User: The target is a PAS domain-containing protein from Rhodospirillales: MADSATQRNFAIDHGTGLDSLPAHPDLRRLLEYWQGRCGERRFPRRADIDPLDFHFMLDRIALTEVHGDQPRRYRMRVVGTFWRDLSGVEMSGTWVDELPTANLRDLTVGFYEAMIAAGKPRFTLRDAIIDDKLLRYEIMLLPLSEDGERISMIVTAVGRGSGQY
The starting design is a 90-residue minibinder: GRIEIYAASKLLKDAFKAKEELGNDVDVEVIEDPDLSADDENIPPVIVRTDNGRSAPFEFEEGEDPNDPEAIKRLFERVVVAVRLYKELH

The predicted pose of the binder on its target:
């Protein structure tokens, strides 16, 4: 077999229902926090979100900008160490459409697009194979908007199993 | 925004200041605070305070040796994420 290790990197999402809660307690806590910061708005503004309020999970947090409209581009501004430890690559400041693995790139964009289309937080259970390591975790998207209509930033959060994975 | 990082010891303060991500940032000040502790489980080794008056503790993971350079690096990296997130959001 001449296939590269990059071709074996792969993830699949087991989509979850619209009205369910994430199973991971850190994700539930972060979702409740996000909901509280909405106030009367559909979405919090970025200034309504304080990373010190979820300091207990910052290694599993990423922040992504949404640029343009049809097509949109997504730029990762802050990427917690969960992703660097998983991939071996610092991703902050890079564009999602320039990530090297097509499946992961397409899955990420599809997840963002589905969240934007729904106009509310979205989460799923993800199985991933990265460098021959099998991982299972919940992943959640939380939209932010400055004008209450356009989603301009996305908070991504990961919840792993109750113990070690 | 202005960010203050209070560290329990000269070792932690110097380690945090030596890193480009924090030491070269004009909006970040690292301050030794003798009222904090790396050795007392009830007192955090690091507190981050933002200019909106909020603060949060940053702690070593269970079982980590506070003198282990790798434990210090992991603690530092969590603080860096907090700082970067705050600056991007505010």
């Amino acid at each position: 077999m001449a296939d590269s290790a990059t071709q074996r990197n792969f993830a699949i999402d087991h989509g979850t229902g619209l009205d369910s809660l994430p199973a991971h307690p850190d994700l539930r806590r972060l979702l409740e926090y996000w909901q509280g910061r909405c106030g009367e708005r559909r979405f919090p503004r970025r200034a309504d979100i304080d990373p010190l309020d979820f300091h207990f999970m910052l290694d599993r947090i990423a922040l992504t900008e949404v640029h343009g409209d049809q097509p949109r581009r997504y730029r990762m501004r802050v990427v917690g160490t969960f992703w660097r430890d998983l991939s071996g690559v610092e991703m902050s400041g890079t564009w999602v459409d320039e990530l090297p693995t097509a499946n992961l790139r397409d899955l990420t964009v599809g997840f963002y697009e589905a969240m934007i289309a729904a106009g509310k937080p979205r989460f799923t259970l993800r199985d991933a194979i990265i460098d021959d390591k099998l991982l299972r975790y919940e992943i959640m998207l939380l939209p932010l908007s400055e004008d209450g209509e356009r989603i301009s930033m996305i908070v991504t959060a990961v919840g792993r199993g109750s113990g070690q994975y | 925004g202005r960010i203050e990082i209070y560290a329990a010891s000269k070792l932690l303060k110097d380690a945090f200041k030596a890193k480009e991500e924090l030491g070269n940032d004009v909006d970040v000040e690292v301050i030794e605070d003798p009222d904090l502790s790396a050795d007392d489980e009830n007192i955090p080794p690091v507190i981050v305070r933002t200019d909106n008056g909020r603060s949060a503790p940053f702690e070593f993971e269970e079982g980590e040796d506070p003198n282990d350079p790798e434990a210090i690096k992991r603690l530092f990296e969590r603080v860096v994420v907090a700082v970067r997130l705050y600056k991007e959001l505010h």
Where do they meet?

Expert: The binder's second helix lies across a hydrophobic patch that includes target P51, L58, I61, L63 and V78. Its third and fourth strands cover target L52 and H55, and salt bridges reach target D50, D53, R77 and R84. All structures and effects on binding here are computed, so they are plausible estimates rather than measurements.

User: Each step changes the best design so far, the template. What does R78->K do?

Expert: Predicted binding is stronger, and this becomes the template. In the second helix, arginine only grazes target L58, while lysine grazes L58 and D59. Binder E88 also gains a backbone hydrogen bond with target R46, which may matter more than these faint local contacts.

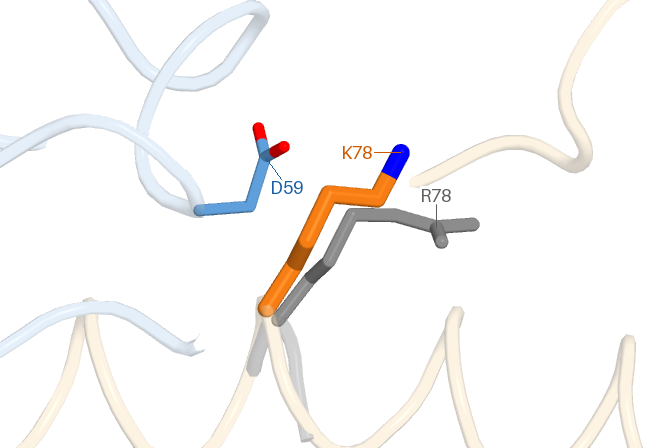
R78->K beside target D59, with the old side chain gray, the new one orange and target residues blue. These views use one predicted model apiece and draw its polar contacts as dashes; the description keeps to bonds found in a majority of the models.

User: What about R54->Q with A56->R, in the fourth strand?

Expert: The pair is expected to reduce affinity, so the template stays. Glutamine replaces the salt bridges to target D50 and D53 with hydrogen bonds. Binder R56 retains alanine's contacts with target L52 and H55, adding a salt bridge to D53 and a hydrogen bond to the L52 backbone. Moving the positive charge may serve this acidic pair less well.

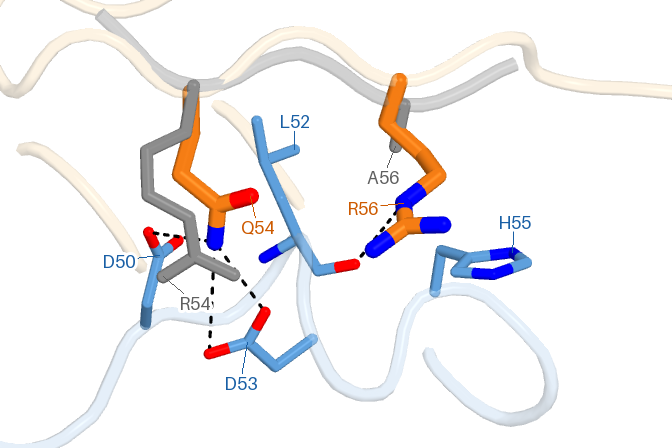
R54->Q and A56->R with target D50, L52, D53 and H55.

User: And V81->W, in the second helix?

Expert: Predicted binding is far weaker, and valine stays. Valine rests against target L58, while tryptophan also reaches V78, V79 and G80. Despite the wider contact, the large ring probably crowds a place where the helix sits close to the target.

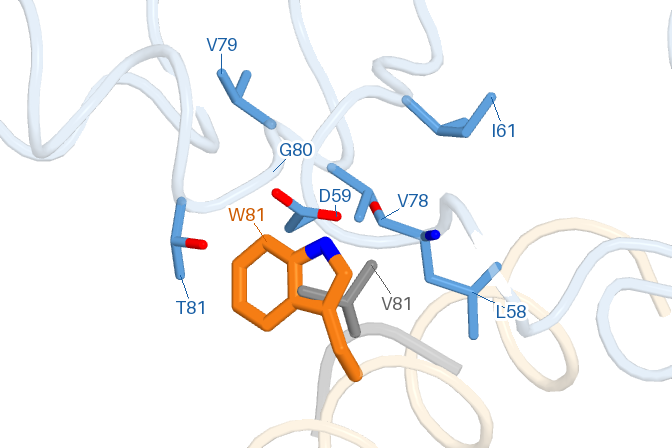
V81->W among target L58, V78, V79 and G80.

User: How does R54->Q fare with L89->M?

Expert: This variant is predicted to bind worse and is dropped. Glutamine again gives up the salt bridges to target D50 and D53. At the end of the second helix, methionine meets target R46, I49 and L63, as leucine does. The lost charge is a suspect shared with the earlier pair, though neither step isolates it.

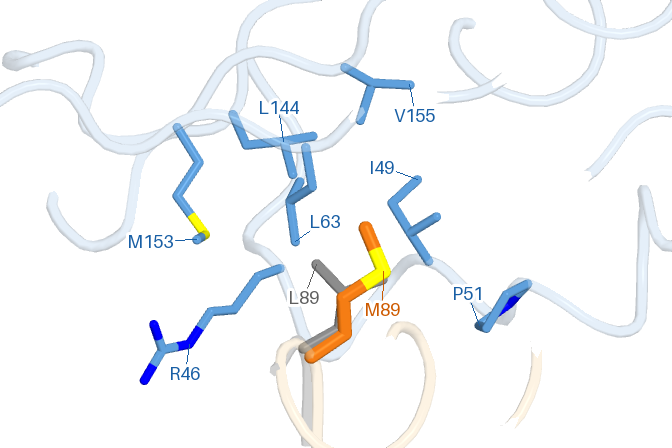
L89->M near target R46, I49 and L63.

User: What happens with A82->G and R84->K, both in the second helix?

Expert: Together they are expected to enhance affinity, and both join K78 in the template. Binder position 82 brushes target P51 and L58 before and after, and position 84 stays against target V78. Binder V81 gains contact with target G80, so the smaller side chains may let the helix settle closer. Neither change can be credited alone.

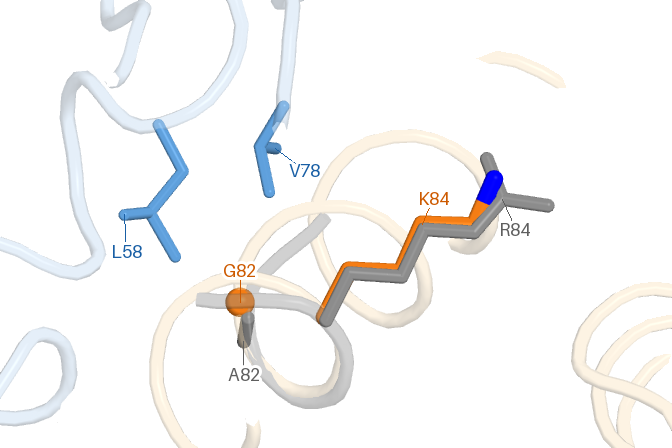
A82->G and R84->K with target L58 and V78.

User: What does D14->E do?

Expert: Predicted binding is essentially unchanged, and the template keeps D14. Neither acid makes lasting contact with the target from the first helix. Binder H90 gains a hydrogen bond to the backbone of target A47, without evident benefit.

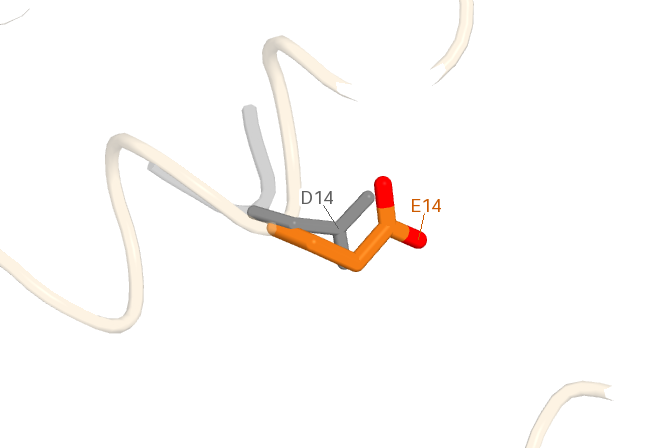
D14->E, with no target residue close enough to draw.

User: And F58->K with L89->N?

Expert: Predicted binding is greatly reduced, so neither is kept. In the template, F58 on the fourth strand touches target L52, H55 and L58, while binder L89 meets target R46, I49 and L63. The variant cannot be placed reliably, so its contacts are unknown. Making both hydrophobic side chains polar plausibly removes much of the binder's grip.

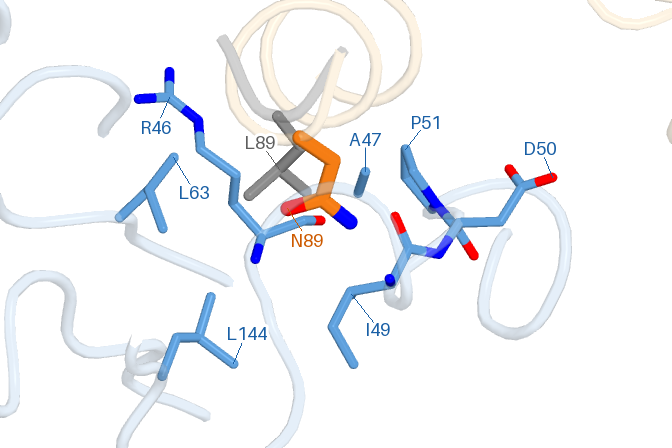
L89->N near target R46, I49 and L63, with the variant laid onto the template's pose.

User: What about R54->K with L89->D?

Expert: This pair is predicted to be very harmful and is discarded. Lysine preserves the salt bridges to target D50 and D53. Aspartate pairs with target R46 but abandons I49 and L63. Elsewhere, binder K84 leaves target V78, and binder E77 loses its bridge to target R84. A charge in leucine's hydrophobic site seems the likelier cause.

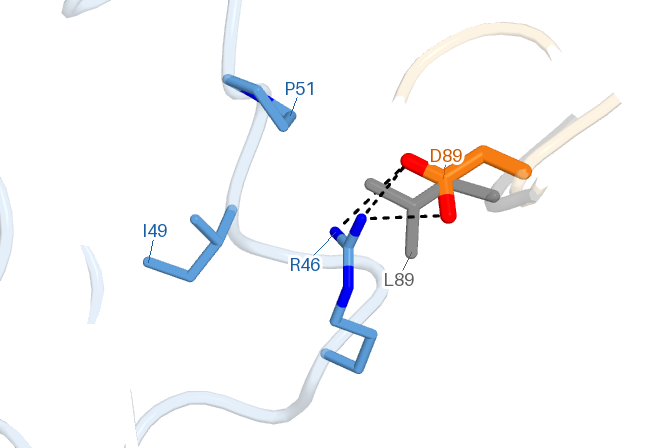
L89->D near target R46, I49 and P51, with the old binder laid onto the new pose.

User: How does A38->V turn out?

Expert: It is predicted to be harmless but no help, so alanine stays. This loop position has no stable contact with the target with either side chain.

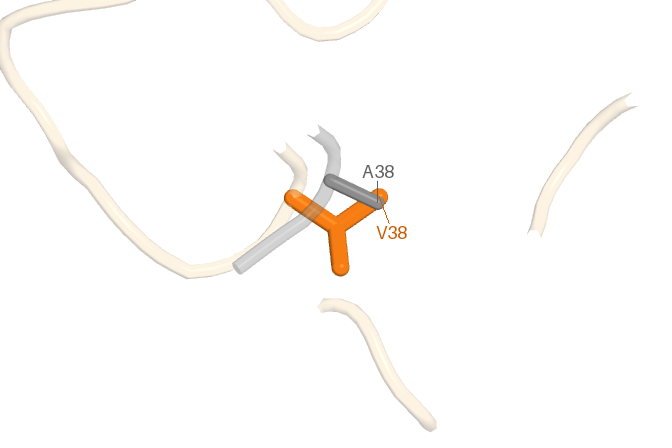
A38->V, with no target residue within drawing range.

User: And L89->A on its own?

Expert: It is expected to reduce affinity sharply, and leucine stays. Alanine only skims target R46 and no longer reaches I49 or L63. Binder K84, L85 and Y86 also lose contact with target V78, I61 and P51, respectively. This single change suggests that leucine's nonpolar bulk anchors the whole end of the helix.

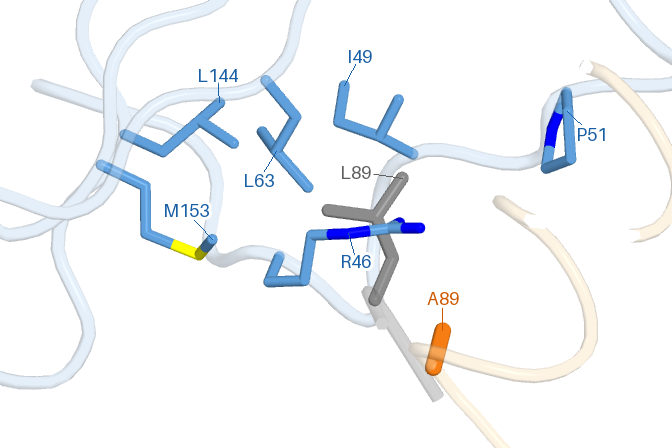
L89->A with target R46, I49, P51 and L63.

User: What comes of V48->L with Y86->L?

Expert: Predicted binding is weaker, and the template stands. Binder position 48, in the third strand, still touches target L52, and position 86, in the second helix, still touches target P51. However, binder T50 and F58 both lose target L52. The longer side chain at 48 may push it away from them, although the two changes are not separated.

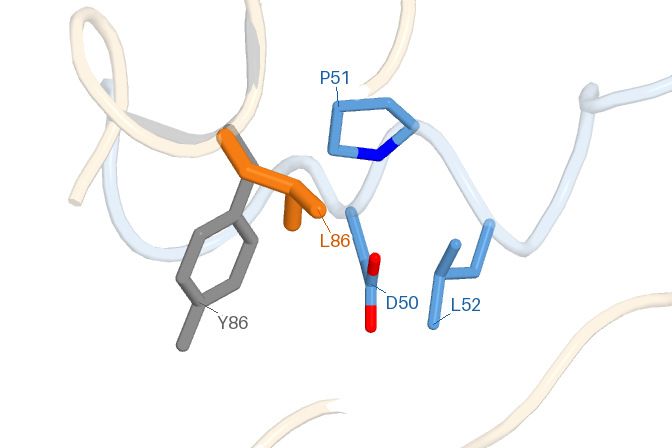
Y86->L beside target D50, P51 and L52.

User: What about Y86->W?

Expert: Predicted binding is about the same, so tyrosine remains. Tryptophan keeps the contact with target P51 and extends to D50. Either ring can apparently cover the proline, and the extra surface adds little.

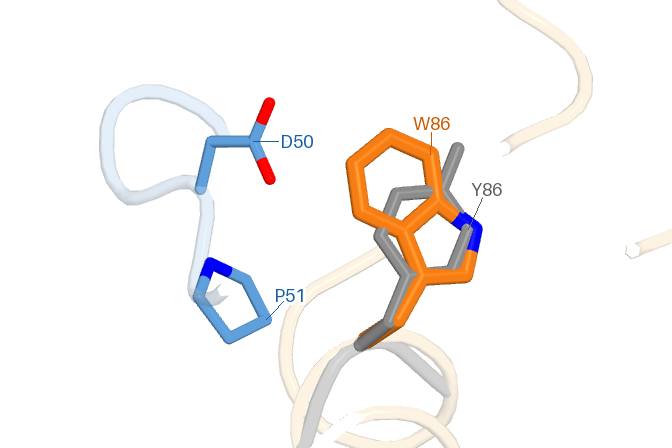
Y86->W beside target D50 and P51.

User: And A56->I with E88->D?

Expert: The variant is predicted to bind much worse and is set aside. Isoleucine touches target L52 and H55, as alanine does, but neighboring binder P57 no longer rests against that histidine. In the second helix, aspartate keeps the salt bridge to target R77 but loses L63 and the backbone hydrogen bond with R46. Shorter reach at 88, crowding at 56, or both could be responsible.

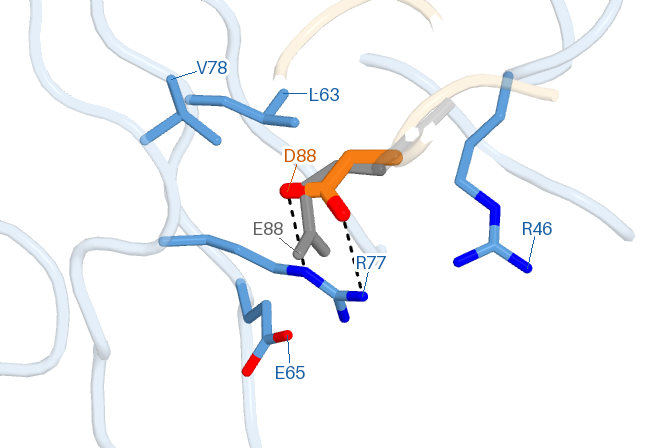
E88->D among target R46, L63, E65, R77 and V78.

User: What does P57->Q do?

Expert: It is predicted to be harmful, so proline stays. In the fourth strand, proline lies against target H55 and makes a backbone hydrogen bond with it, whereas glutamine hardly reaches it. The rigid ring probably holds the backbone in a suitable shape for that bond.

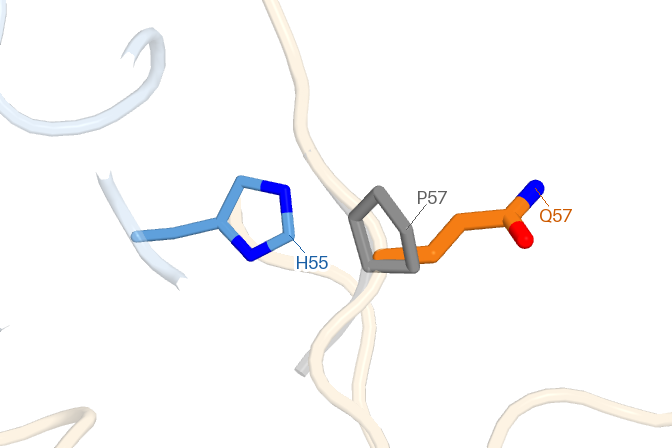
P57->Q next to target H55.

User: How about N52->T with E77->Y?

Expert: Predicted binding is much weaker, and neither is adopted. In its loop, binder position 52 loses only a marginal contact with target D50. In the second helix, tyrosine keeps glutamate's contact with target T81 but cannot form the salt bridge to target R84. That lost charge pair is the more likely explanation.

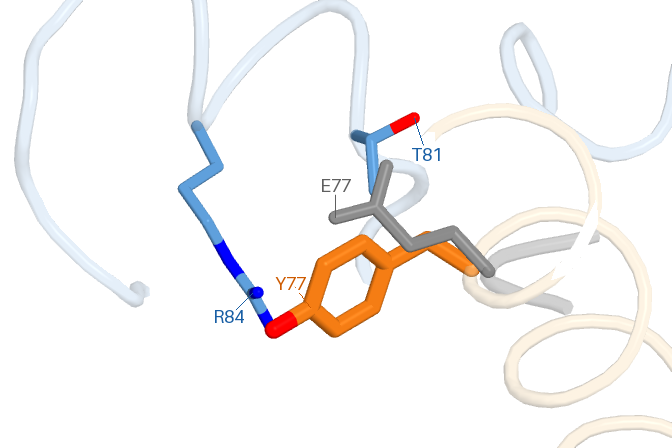
E77->Y with target T81 and R84.

User: And A56->G with Y86->H?

Expert: Predicted binding is roughly unchanged, and the template is retained. Glycine loses target H55 and only brushes L52, while histidine just skims target P51. Meanwhile binder R54, K78 and L89 gain packing against target D50, L58 and P51, respectively, which may compensate.

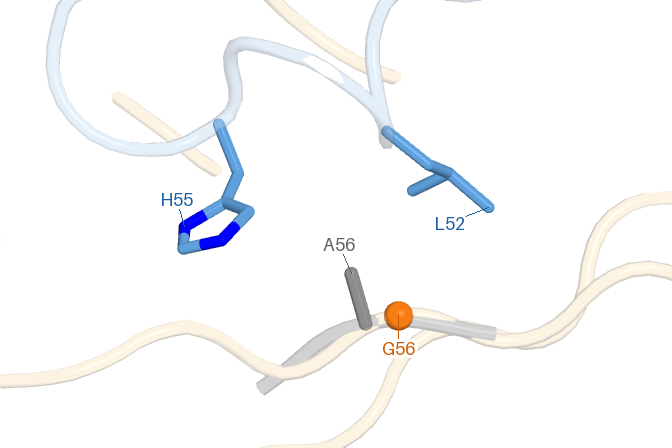
A56->G next to target L52 and H55.

User: What happens with L89->I?

Expert: The change is expected to reduce affinity and is not kept. Isoleucine touches target P51 instead of R46, I49 and L63. It matches leucine in size but branches nearer the backbone, so shape appears to matter here as well as hydrophobicity.

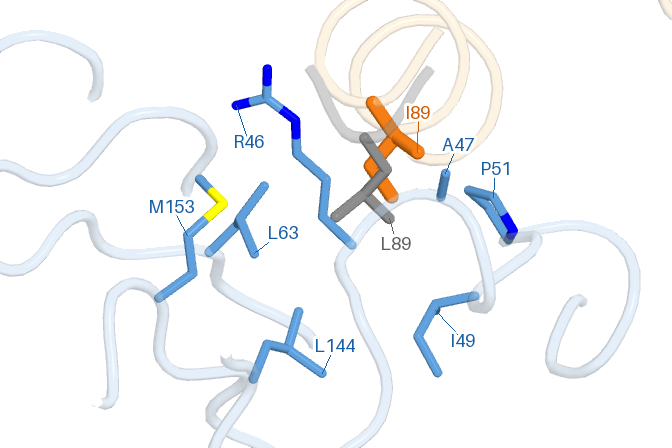
L89->I among target R46, I49, P51 and L63.

User: What about N52->D with V81->P?

Expert: Predicted binding is reduced, leaving the template as it is. Where asparagine grazes target D50, aspartate puts a like charge beside it. Proline keeps valine's contact with target L58 but loses G80, and it tends to distort helices. Either repulsion or backbone strain could contribute.

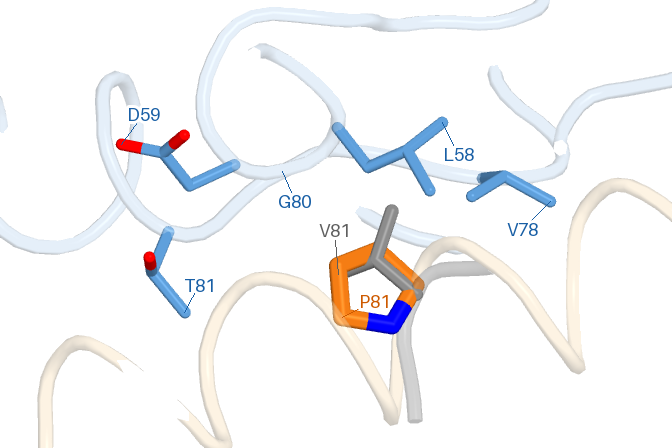
V81->P near target L58, V78 and G80.

User: Which design comes out best overall?

Expert: The template carrying R78->K, A82->G and R84->K is predicted to bind better than the start, with a confidently modelled interface. Its sequence is: GRIEIYAASKLLKDAFKAKEELGNDVDVEVIEDPDLSADDENIPPVIVRTDNGRSAPFEFEEGEDPNDPEAIKRLFEKVVVGVKLYKELH

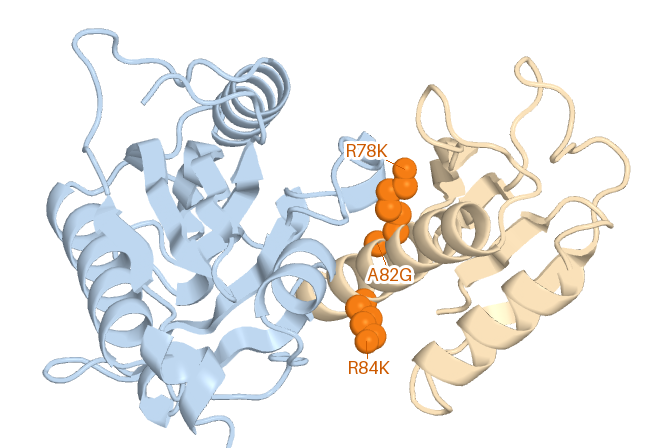
The final complex, with the target pale blue, the binder pale orange and side chains that differ from the start as orange spheres.

User: What does this target want from a binder?

Expert: The predictions favor a closely fitted helix on the hydrophobic patch. The clearest preference is leucine at binder position 89, reaching target R46, I49 and L63, along with a compact valine at binder position 81. Binder L85 and F58 also make broad nonpolar contacts, though neither is changed alone. Lysine at 78 is favored, as is glycine at 82 combined with lysine at 84, while position 86 accepts other rings.

Around that core, the predictions favor binder P57 against target H55. Paired changes suggest, less firmly, keeping a positive charge at binder 54 for target D50 and D53, an acid at binder 77 for target R84, and glutamate at binder 88 to span target R77 and L63. They argue against a small, polar or beta-branched residue at binder 89, a bulky ring at 81, and giving up the flanking salt bridges.